# Editing a nanobody against a Bacteroidota glutaredoxin

This site on a Bacteroidota glutaredoxin posed a mixed chemical problem. Its helices placed aromatic and aliphatic side chains beside charged and amide groups, while an adjoining loop exposed its backbone. A binder had to cover the nonpolar surface without leaving polar groups buried and unpaired.

Target sequence: MRTTENEILVYYNPEQNTARQVLAYARSLVSHVHEVEYHKTRFSTTIWRHILDMLGEPDPKSLLNKAHPFYREHLKGRDFNREDILNIIIRNPDIIRAPIAIRGKRAVFCENPTDILRLGAVAA

Starting nanobody (VHH): QVQLVESGGGLAKPGGSLRLSCVATGTGGKIISMGWYRQAPGKDRELVAEILIKIFITYADSVKGRFTISRDDAKNAVYLQMSDLKSEDTAVYYCNILAESPDPDDDIVSDYWGQGTRVTVSS

Predicted complex (target, then binder):
């Protein structure tokens, strides 16, 4: 999965407190922002594996909000393979802790809204 | 194309039992969850029971201890055994699956719904 360098895709929950700022920064970097709300569009495990590769995150548990009731009740202290975690994310996208932004072949996990600015420079 | 066919609804008396069945066909992709929702007249559709990734089972609080969800992987089927039925269980029950698209060029996951089967609990 990728965009052109003139586009940023933001995969997000509009209820997250950082979402508005992340989108505002994305619009300052490129003319076209694909705003993809995770309740309206859910990516397959194939797309998620590609996203994790671009993020440099081999373990999808690193993307999870550990305060979320589902995590505390079902995941905390237990081992699951990568595919199971990805399917849990797909079913329960609210468990994702921050927006994900993609530009070209690069992705950032926007724990802070300014993290998206790492997509501002054209990478070689 | 994905198709879901429900059966097993009908009329029951309070304290009675019914077993709902749902068979999924046309699922060329991975099934992530299978479950049952219900909608009573004038109310929103609500989750009744769900099996996620063959591991996690969730029940609505109002049906815990009375309803049991199960699945048959060979048939791509999901079942809802309803016991100790109450008048508030009266609703149209919908089978739901969350699955990857059967189209290999489509990298999204979608909800698929049955047409619904009516359950009526009355004295």

All structures here were predicted, and every verdict on binding was computed from their interfaces rather than measured. Each variant was made from the baseline, meaning the best design so far, and compared with it. Numbering is sequential along each chain and follows no antibody scheme.

## L52M, I53L, F56N and E100W

In the binder's CDR2, Leu52 touched target Phe70 and Arg91, Ile53 met target Asp84, Asn87 and Ile88, and Phe56 lay against target Phe70, His74, Phe80 and Ile88. CDR3 Glu100 hydrogen-bonded to target Thr45. With all four replaced, the variant ranked far lower.

Met52 and Trp100 found contacts, but Leu53 had no steady partner and the Thr45 bonds disappeared. Asn56 hydrogen-bonded to target His74 while leaving Phe80 and Ile88. Both polar and nonpolar losses probably contributed.

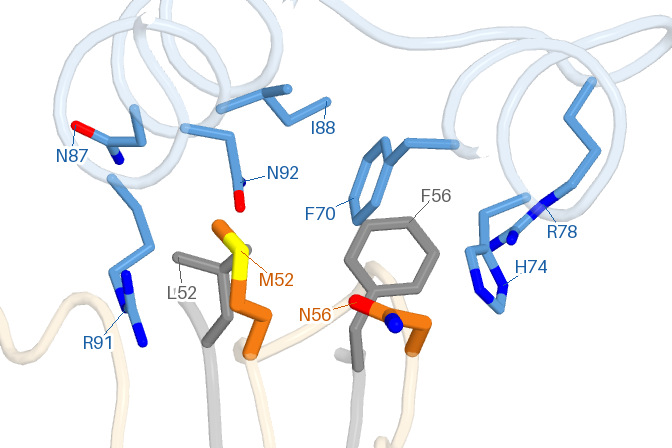
F56N and L52M near target Phe70, His74, Ile88 and Arg91, with old side chains gray, new ones orange and target residues blue. Only one of the repeated predictions is pictured each time, with dashes for its possible hydrogen bonds; a bond that most other predictions lack is treated as absent in the text.

## F56L

Binder Phe56, seated against target Phe70, His74, Phe80 and Ile88, became leucine. The modelled interaction was essentially unchanged, and the baseline kept phenylalanine.

Leu56 retained target Phe80 and Ile88, which also gained contacts from binder Ile53 and Leu52, respectively. An aromatic ring therefore seemed dispensable here.

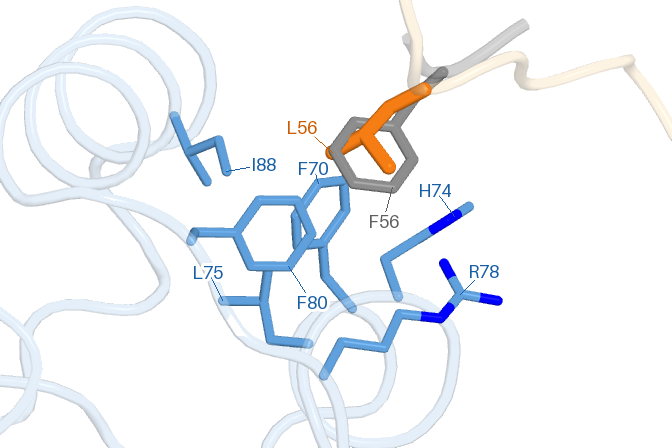
F56L beside target Phe70, His74, Phe80 and Ile88.

## S33I and I108A

CDR1 Ser33 only grazed target Arg91, and CDR3 Ile108 brushed target Thr41, Arg42 and Ser44. The calculation strongly disfavored this pair of edits.

The variant could not be placed reliably on the target, so there were no contacts to interpret. Crowding near Arg91 was one possible cause.

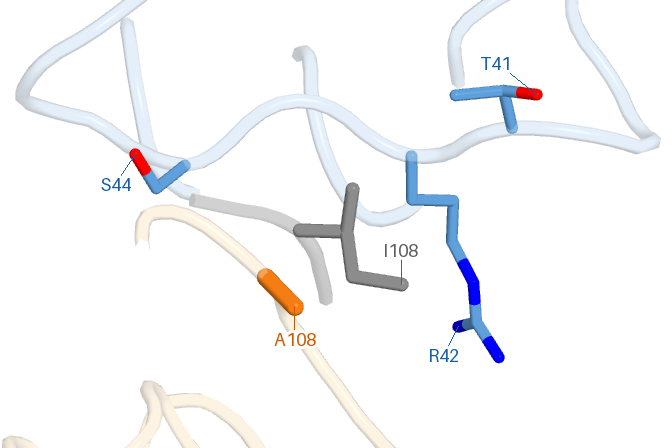
I108A near target Thr41, Arg42 and Ser44.

## E50W

Tryptophan replaced binder Glu50, the salt-bridge partner of target Arg91. By the model, the variant was less likely to bind.

Trp50 rested against target Phe70, Arg91 and Asn92, and binder Leu52 shifted its contacts to target Asn87 and Ile88. The added surface apparently did not make up for the lost charge pairing.

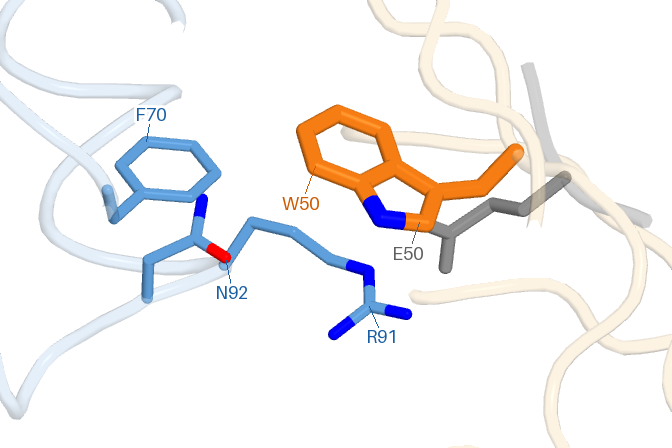
E50W with target Phe70, Arg91 and Asn92.

## K30P, I53K, I55T and V109L

Binder Lys30 formed a salt bridge with target Glu83, Ile53 covered target Asp84, Asn87 and Ile88, and Ile55 skimmed target Phe80 and Asp84. Binder Val109 bonded to the backbone of target Arg42. The modelled interaction became much weaker.

Leu109 kept that bond and added target Phe43, but Pro30 lost the salt bridge, and Lys53 and Thr55 hardly reached the target. The losses along the helix plausibly outweighed the gain at the loop.

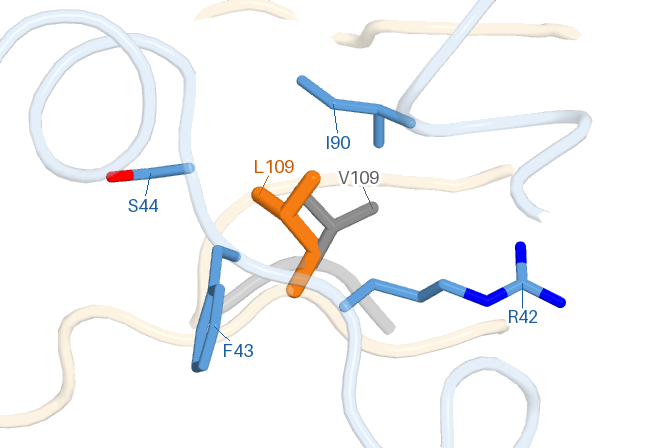
V109L against target Arg42, Phe43, Ser44 and Ile90.

## I53L

Binder Ile53, in contact with target Asp84, Asn87 and Ile88, was exchanged for its isomer. This variant ranked worse.

Leu53 touched the same residues, so the contacts did not explain the drop. Moving the branch point outward may have made the fit less comfortable.

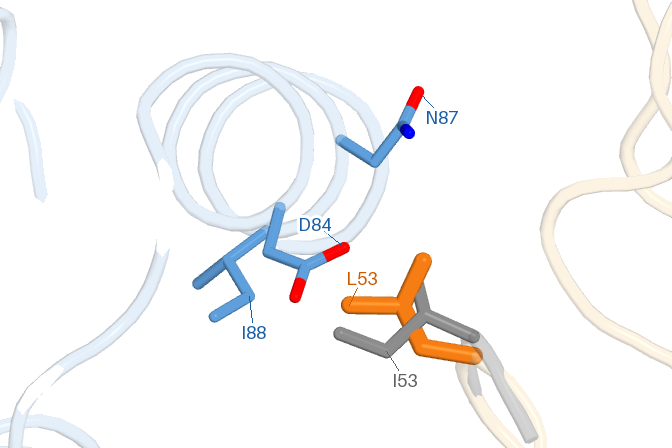
I53L beside target Asp84, Asn87 and Ile88.

## K30R, E50Q, I53V and F56Y

Binder Lys30 and Glu50 paired with target Glu83 and Arg91, respectively, while binder Ile53 and Phe56 both touched target Ile88. The combined edits were disfavored by the calculation.

Both salt bridges gave way to hydrogen bonds, from Arg30 to target Thr45 and Asn87 and from Gln50 to Arg91. Val53 had no stable contact, and Tyr56 kept target Phe70 and bonded to Asn92. Poorer charge pairing was a likely factor, though it was not isolated.

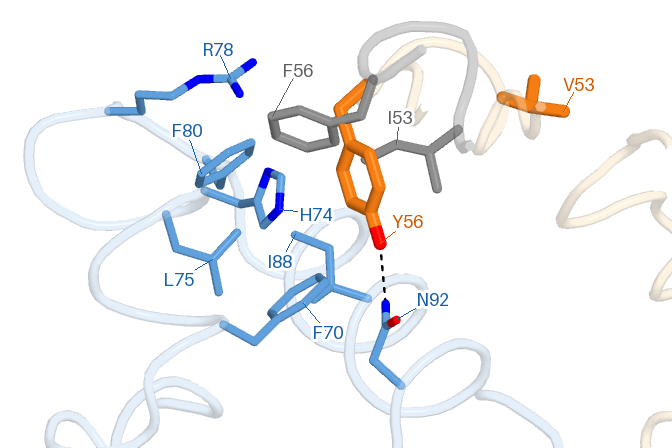
F56Y and I53V near target Phe70, Phe80, Ile88 and Asn92.

## I32L and I53W

CDR1 Ile32 sat on target Asn87 and Ile90, on the same helix that binder Ile53 contacted. The double edit ranked lower.

Leu32 kept its partners, whereas Trp53 only grazed target Asp84 and Asn87. Binder Ile55 took over contact with Asp84 and Ile88, suggesting that CDR2 adjusted around a ring too large for the spot.

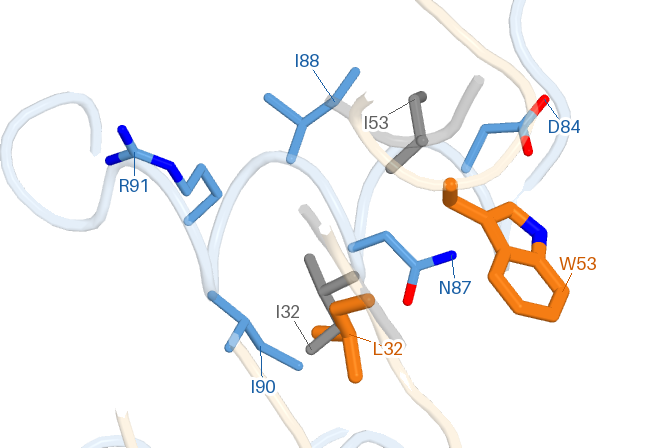
I32L and I53W with target Asp84, Asn87, Ile88 and Ile90.

## I53T and T58L

Binder Ile53 lay across target Asp84, Asn87 and Ile88, while binder Thr58 had no consistent partner. The modelled interaction got stronger, and both edits entered the baseline.

Thr53 kept only Asp84, and binder Leu52 picked up Ile88. Leu58 reached target His74, and the backbone of binder Ile55 bonded to target Arg78. A small polar residue may have suited the acidic neighbor while leucine extended the covered surface, but their contributions could not be separated.

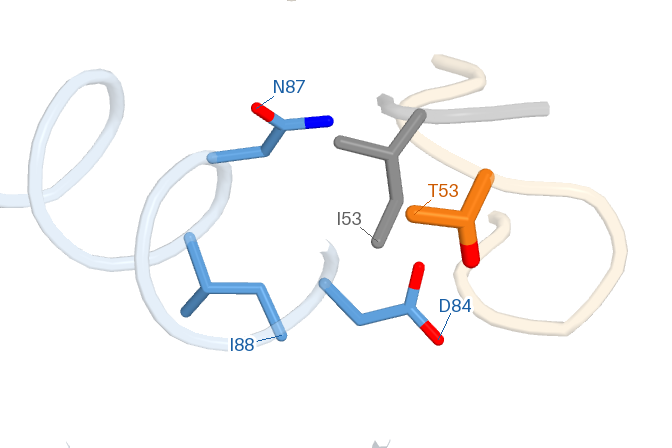
I53T next to target Asp84, Asn87 and Ile88.

## S33E

Glutamate replaced binder Ser33, at the fringe of target Arg91. The result ranked below the new baseline.

Glu33 pressed against Arg91 without forming a salt bridge, and binder Glu50 lost its packing there. The longer side chain probably intruded on an arginine that already had an acidic partner.

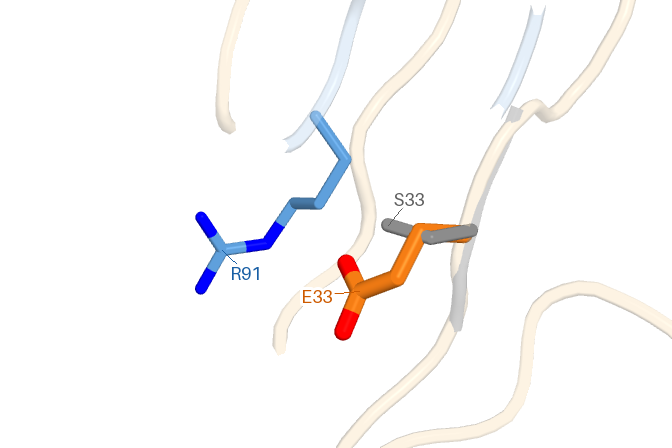
S33E beside target Arg91.

## L52I

Binder Leu52, now touching target Ile88 and Arg91, became isoleucine. The calculation favored the edit, and it was carried forward.

Ile52 kept both partners and added target Asn87, while binder Ser33 settled against Arg91. Because side-chain size was unchanged, the gain likely came from shape, with branching near the backbone fitting the helix more closely.

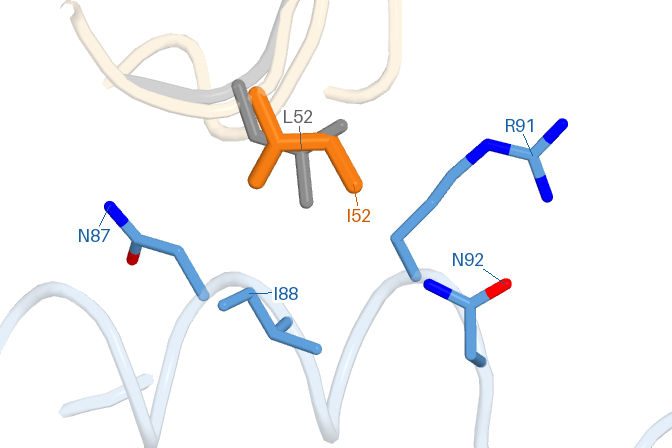
L52I against target Asn87, Ile88 and Arg91.

## F56M, L98Y, E100A and D107E

Binder Phe56 occupied the target's aromatic patch around Phe70 and Phe80. In CDR3, Leu98 touched target Arg42, Ile90 and Arg91, Glu100 touched target Ser44, and Asp107 hydrogen-bonded to that serine. Together the edits weakened the modelled interaction.

Met56 preserved the patch contacts, but Tyr98 lost Ile90 and Ala100 fell out of contact. Glu107 kept only the backbone-to-backbone bond with Ser44. This suggested a looser CDR3, without singling out an edit.

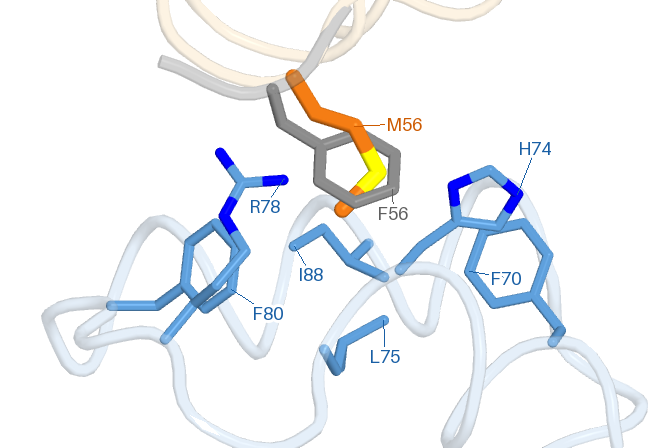
F56M among target Phe70, His74, Leu75, Phe80 and Ile88.

## S33F, F56I, L58Y and I108K

Binder Ser33 touched target Arg91, Phe56 and Leu58 shared target Phe70 and His74, and Ile108 skimmed the target loop around Arg42. The model judged this variant much less likely to bind.

Ile56 held only target Phe80 and Ile88, Tyr58 lacked steady contact, and Lys108 met target Thr41. Phe33 lay against Arg91, which lost its hydrogen bond from binder framework Tyr37. Uncovering the patch and crowding the arginine were both plausible costs.

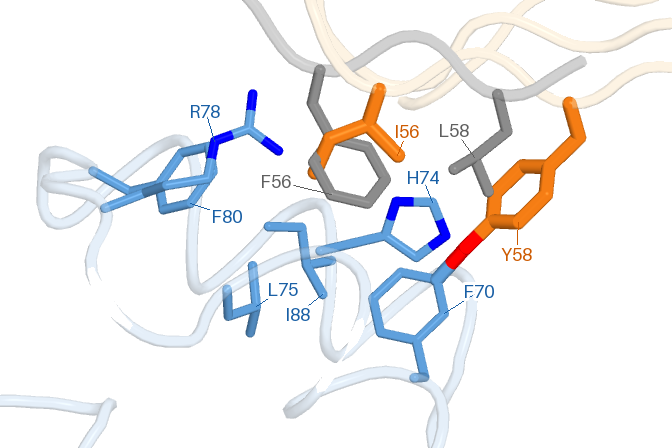
F56I and L58Y near target Phe70, His74, Phe80 and Ile88.

## I52V and L98F

Binder Ile52 contacted target Asn87, Ile88 and Arg91, and binder Leu98 contacted target Arg42, Ile90 and Arg91. Shrinking one and enlarging the other lowered the ranking.

Both kept their partners, and Arg91 even gained hydrogen bonds from binder Ser33 and Asn96 and a salt bridge from binder Asp111. The contacts left this outcome unexplained.

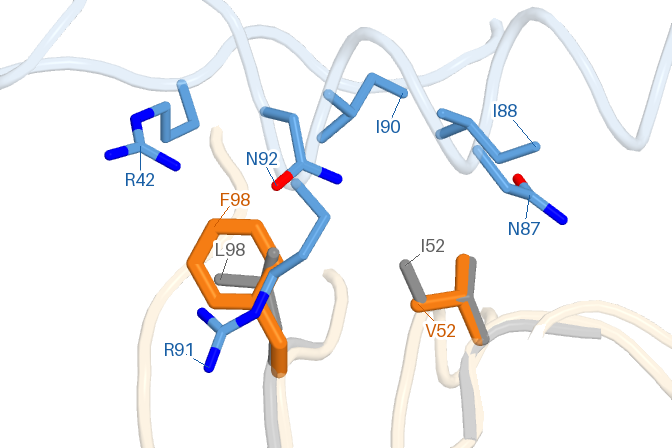
I52V and L98F with target Arg42, Asn87, Ile90 and Arg91.

## S33K and E100T

Binder Ser33 rested on target Arg91, and binder Glu100 on target Ser44. With lysine and threonine in their places, the variant ranked far worse.

No dependable binding arrangement emerged. Lysine beside arginine might have caused repulsion and crowding, but the loss of Glu100 could also have mattered.

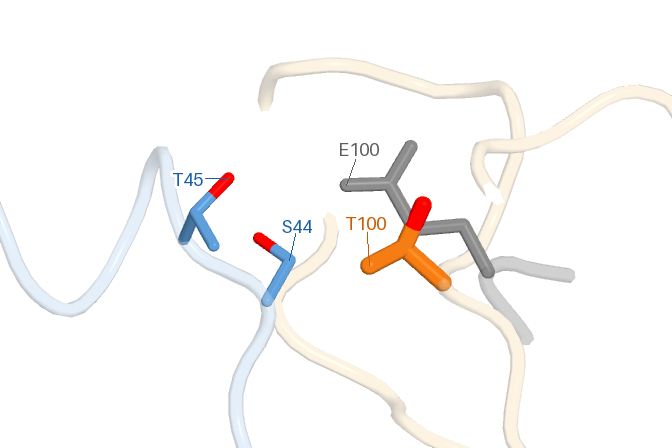
E100T near target Ser44 and Thr45, with the variant overlaid on the baseline's pose.

## I32L and V109W

Binder Ile32 touched target Asn87 and Ile90, while binder Val109 lay among target Arg42, Ser44 and Ile90. The pair of edits was heavily disfavored by the calculation.

The new residues kept those partners, but binder Lys30 lost target Thr45 and Asn87, and binder Glu100 lost its packing on Ser44. The bulky tryptophan may have displaced its surroundings, although I32L was never tested alone.

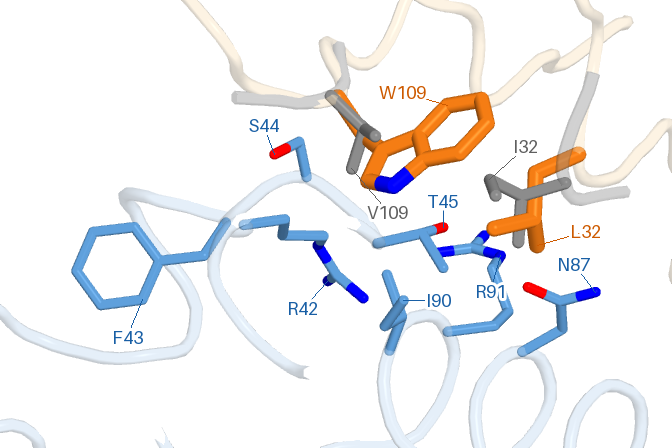
V109W and I32L beside target Arg42, Ser44, Asn87 and Ile90.

## I32L, S33N, F56P and E100D

Binder Ile32 and Ser33 lined the target helix at Asn87, Ile90 and Arg91. Binder Phe56 filled the aromatic patch, and Glu100 met target Ser44. The modelled interaction weakened sharply.

Leu32 and Asn33 held their contacts, but Pro56 made only a backbone hydrogen bond to target Arg78, and Asp100 scarcely reached Ser44. Vacating the patch was probably part of the cost.

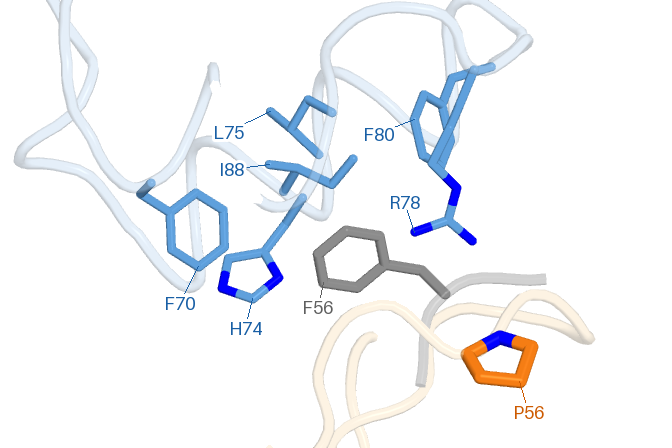
F56P near target Phe70, Arg78, Phe80 and Ile88.

## T53S, F56L, I108V and V109A

Binder Thr53 touched target Asp84, and Phe56 spanned the aromatic patch. Binder Ile108 brushed the target loop, where Val109 lay against target Arg42 and Ser44 and nearby Ile90. This variant ranked higher and became the baseline.

Ser53 hydrogen-bonded to target Asp84 and Asn87, and Leu56 touched target Phe70 and Ile88. Val108 stayed peripheral, while Ala109 gave up its packing but kept the backbone bond to Arg42. The serine's new bonds offered a plausible explanation, although no variant isolated them.

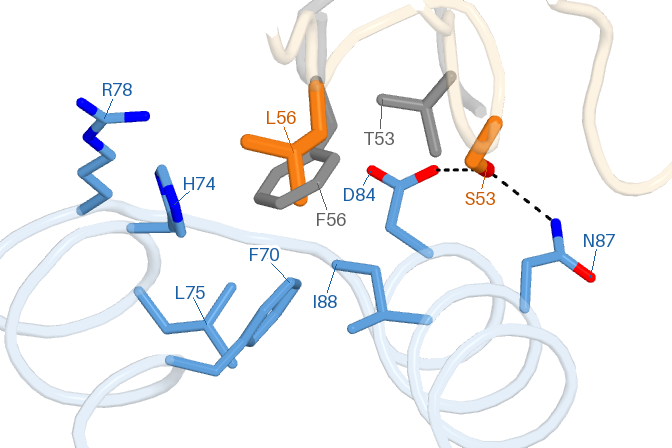
F56L and T53S with target Phe70, Asp84, Asn87 and Ile88.

## The design with L52I, I53S, F56L, T58L, I108V and V109A

The best design overall carried these six changes. It ranked far above the start, and its interface was predicted with confidence.

Final sequence: QVQLVESGGGLAKPGGSLRLSCVATGTGGKIISMGWYRQAPGKDRELVAEIISKILILYADSVKGRFTISRDDAKNAVYLQMSDLKSEDTAVYYCNILAESPDPDDDVASDYWGQGTRVTVSS

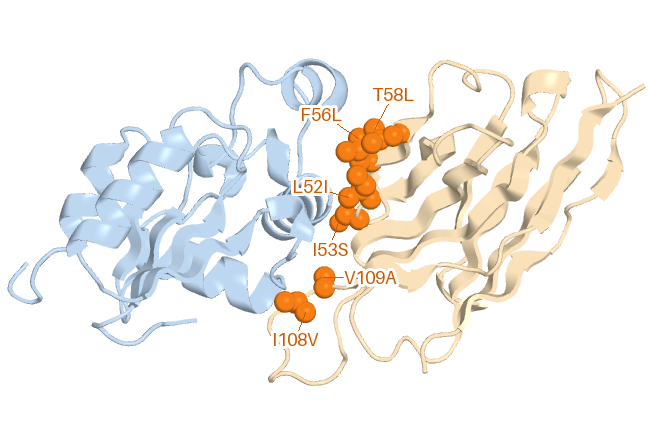
The whole final complex, with the target pale blue, the binder pale orange and side chains that differ from the start as orange spheres.

## What this target wants from a binder

The predictions favored a binder that surrounded target Arg91 with an acid at position 50, a hydrogen bond from Tyr37 and a small serine at 33. Along the same target helix, they favored isoleucine at binder position 52, and the improved designs had a small hydroxyl side chain at 53, facing target Asp84 and Asn87. Binder Lys30 remained paired with target Glu83, and binder Ile32 and Leu98 covered target Ile90.

At the aromatic patch, the preferred designs had phenylalanine or leucine at binder position 56 and leucine at 58. At the target loop, binder residues 107 and 109 made backbone bonds to target Ser44 and Arg42, with alanine sufficient at 109, while binder Glu100 bonded to target Thr45.

Single edits argued against tryptophan at 50, leucine at 53 and glutamate at 33. With less certainty, because the edits came in groups, the predictions also disfavored other enlargements of Ser33, asparagine or proline at 56, aromatic residues at 98 or 109, and replacement of Lys30, Ile32 or Glu100.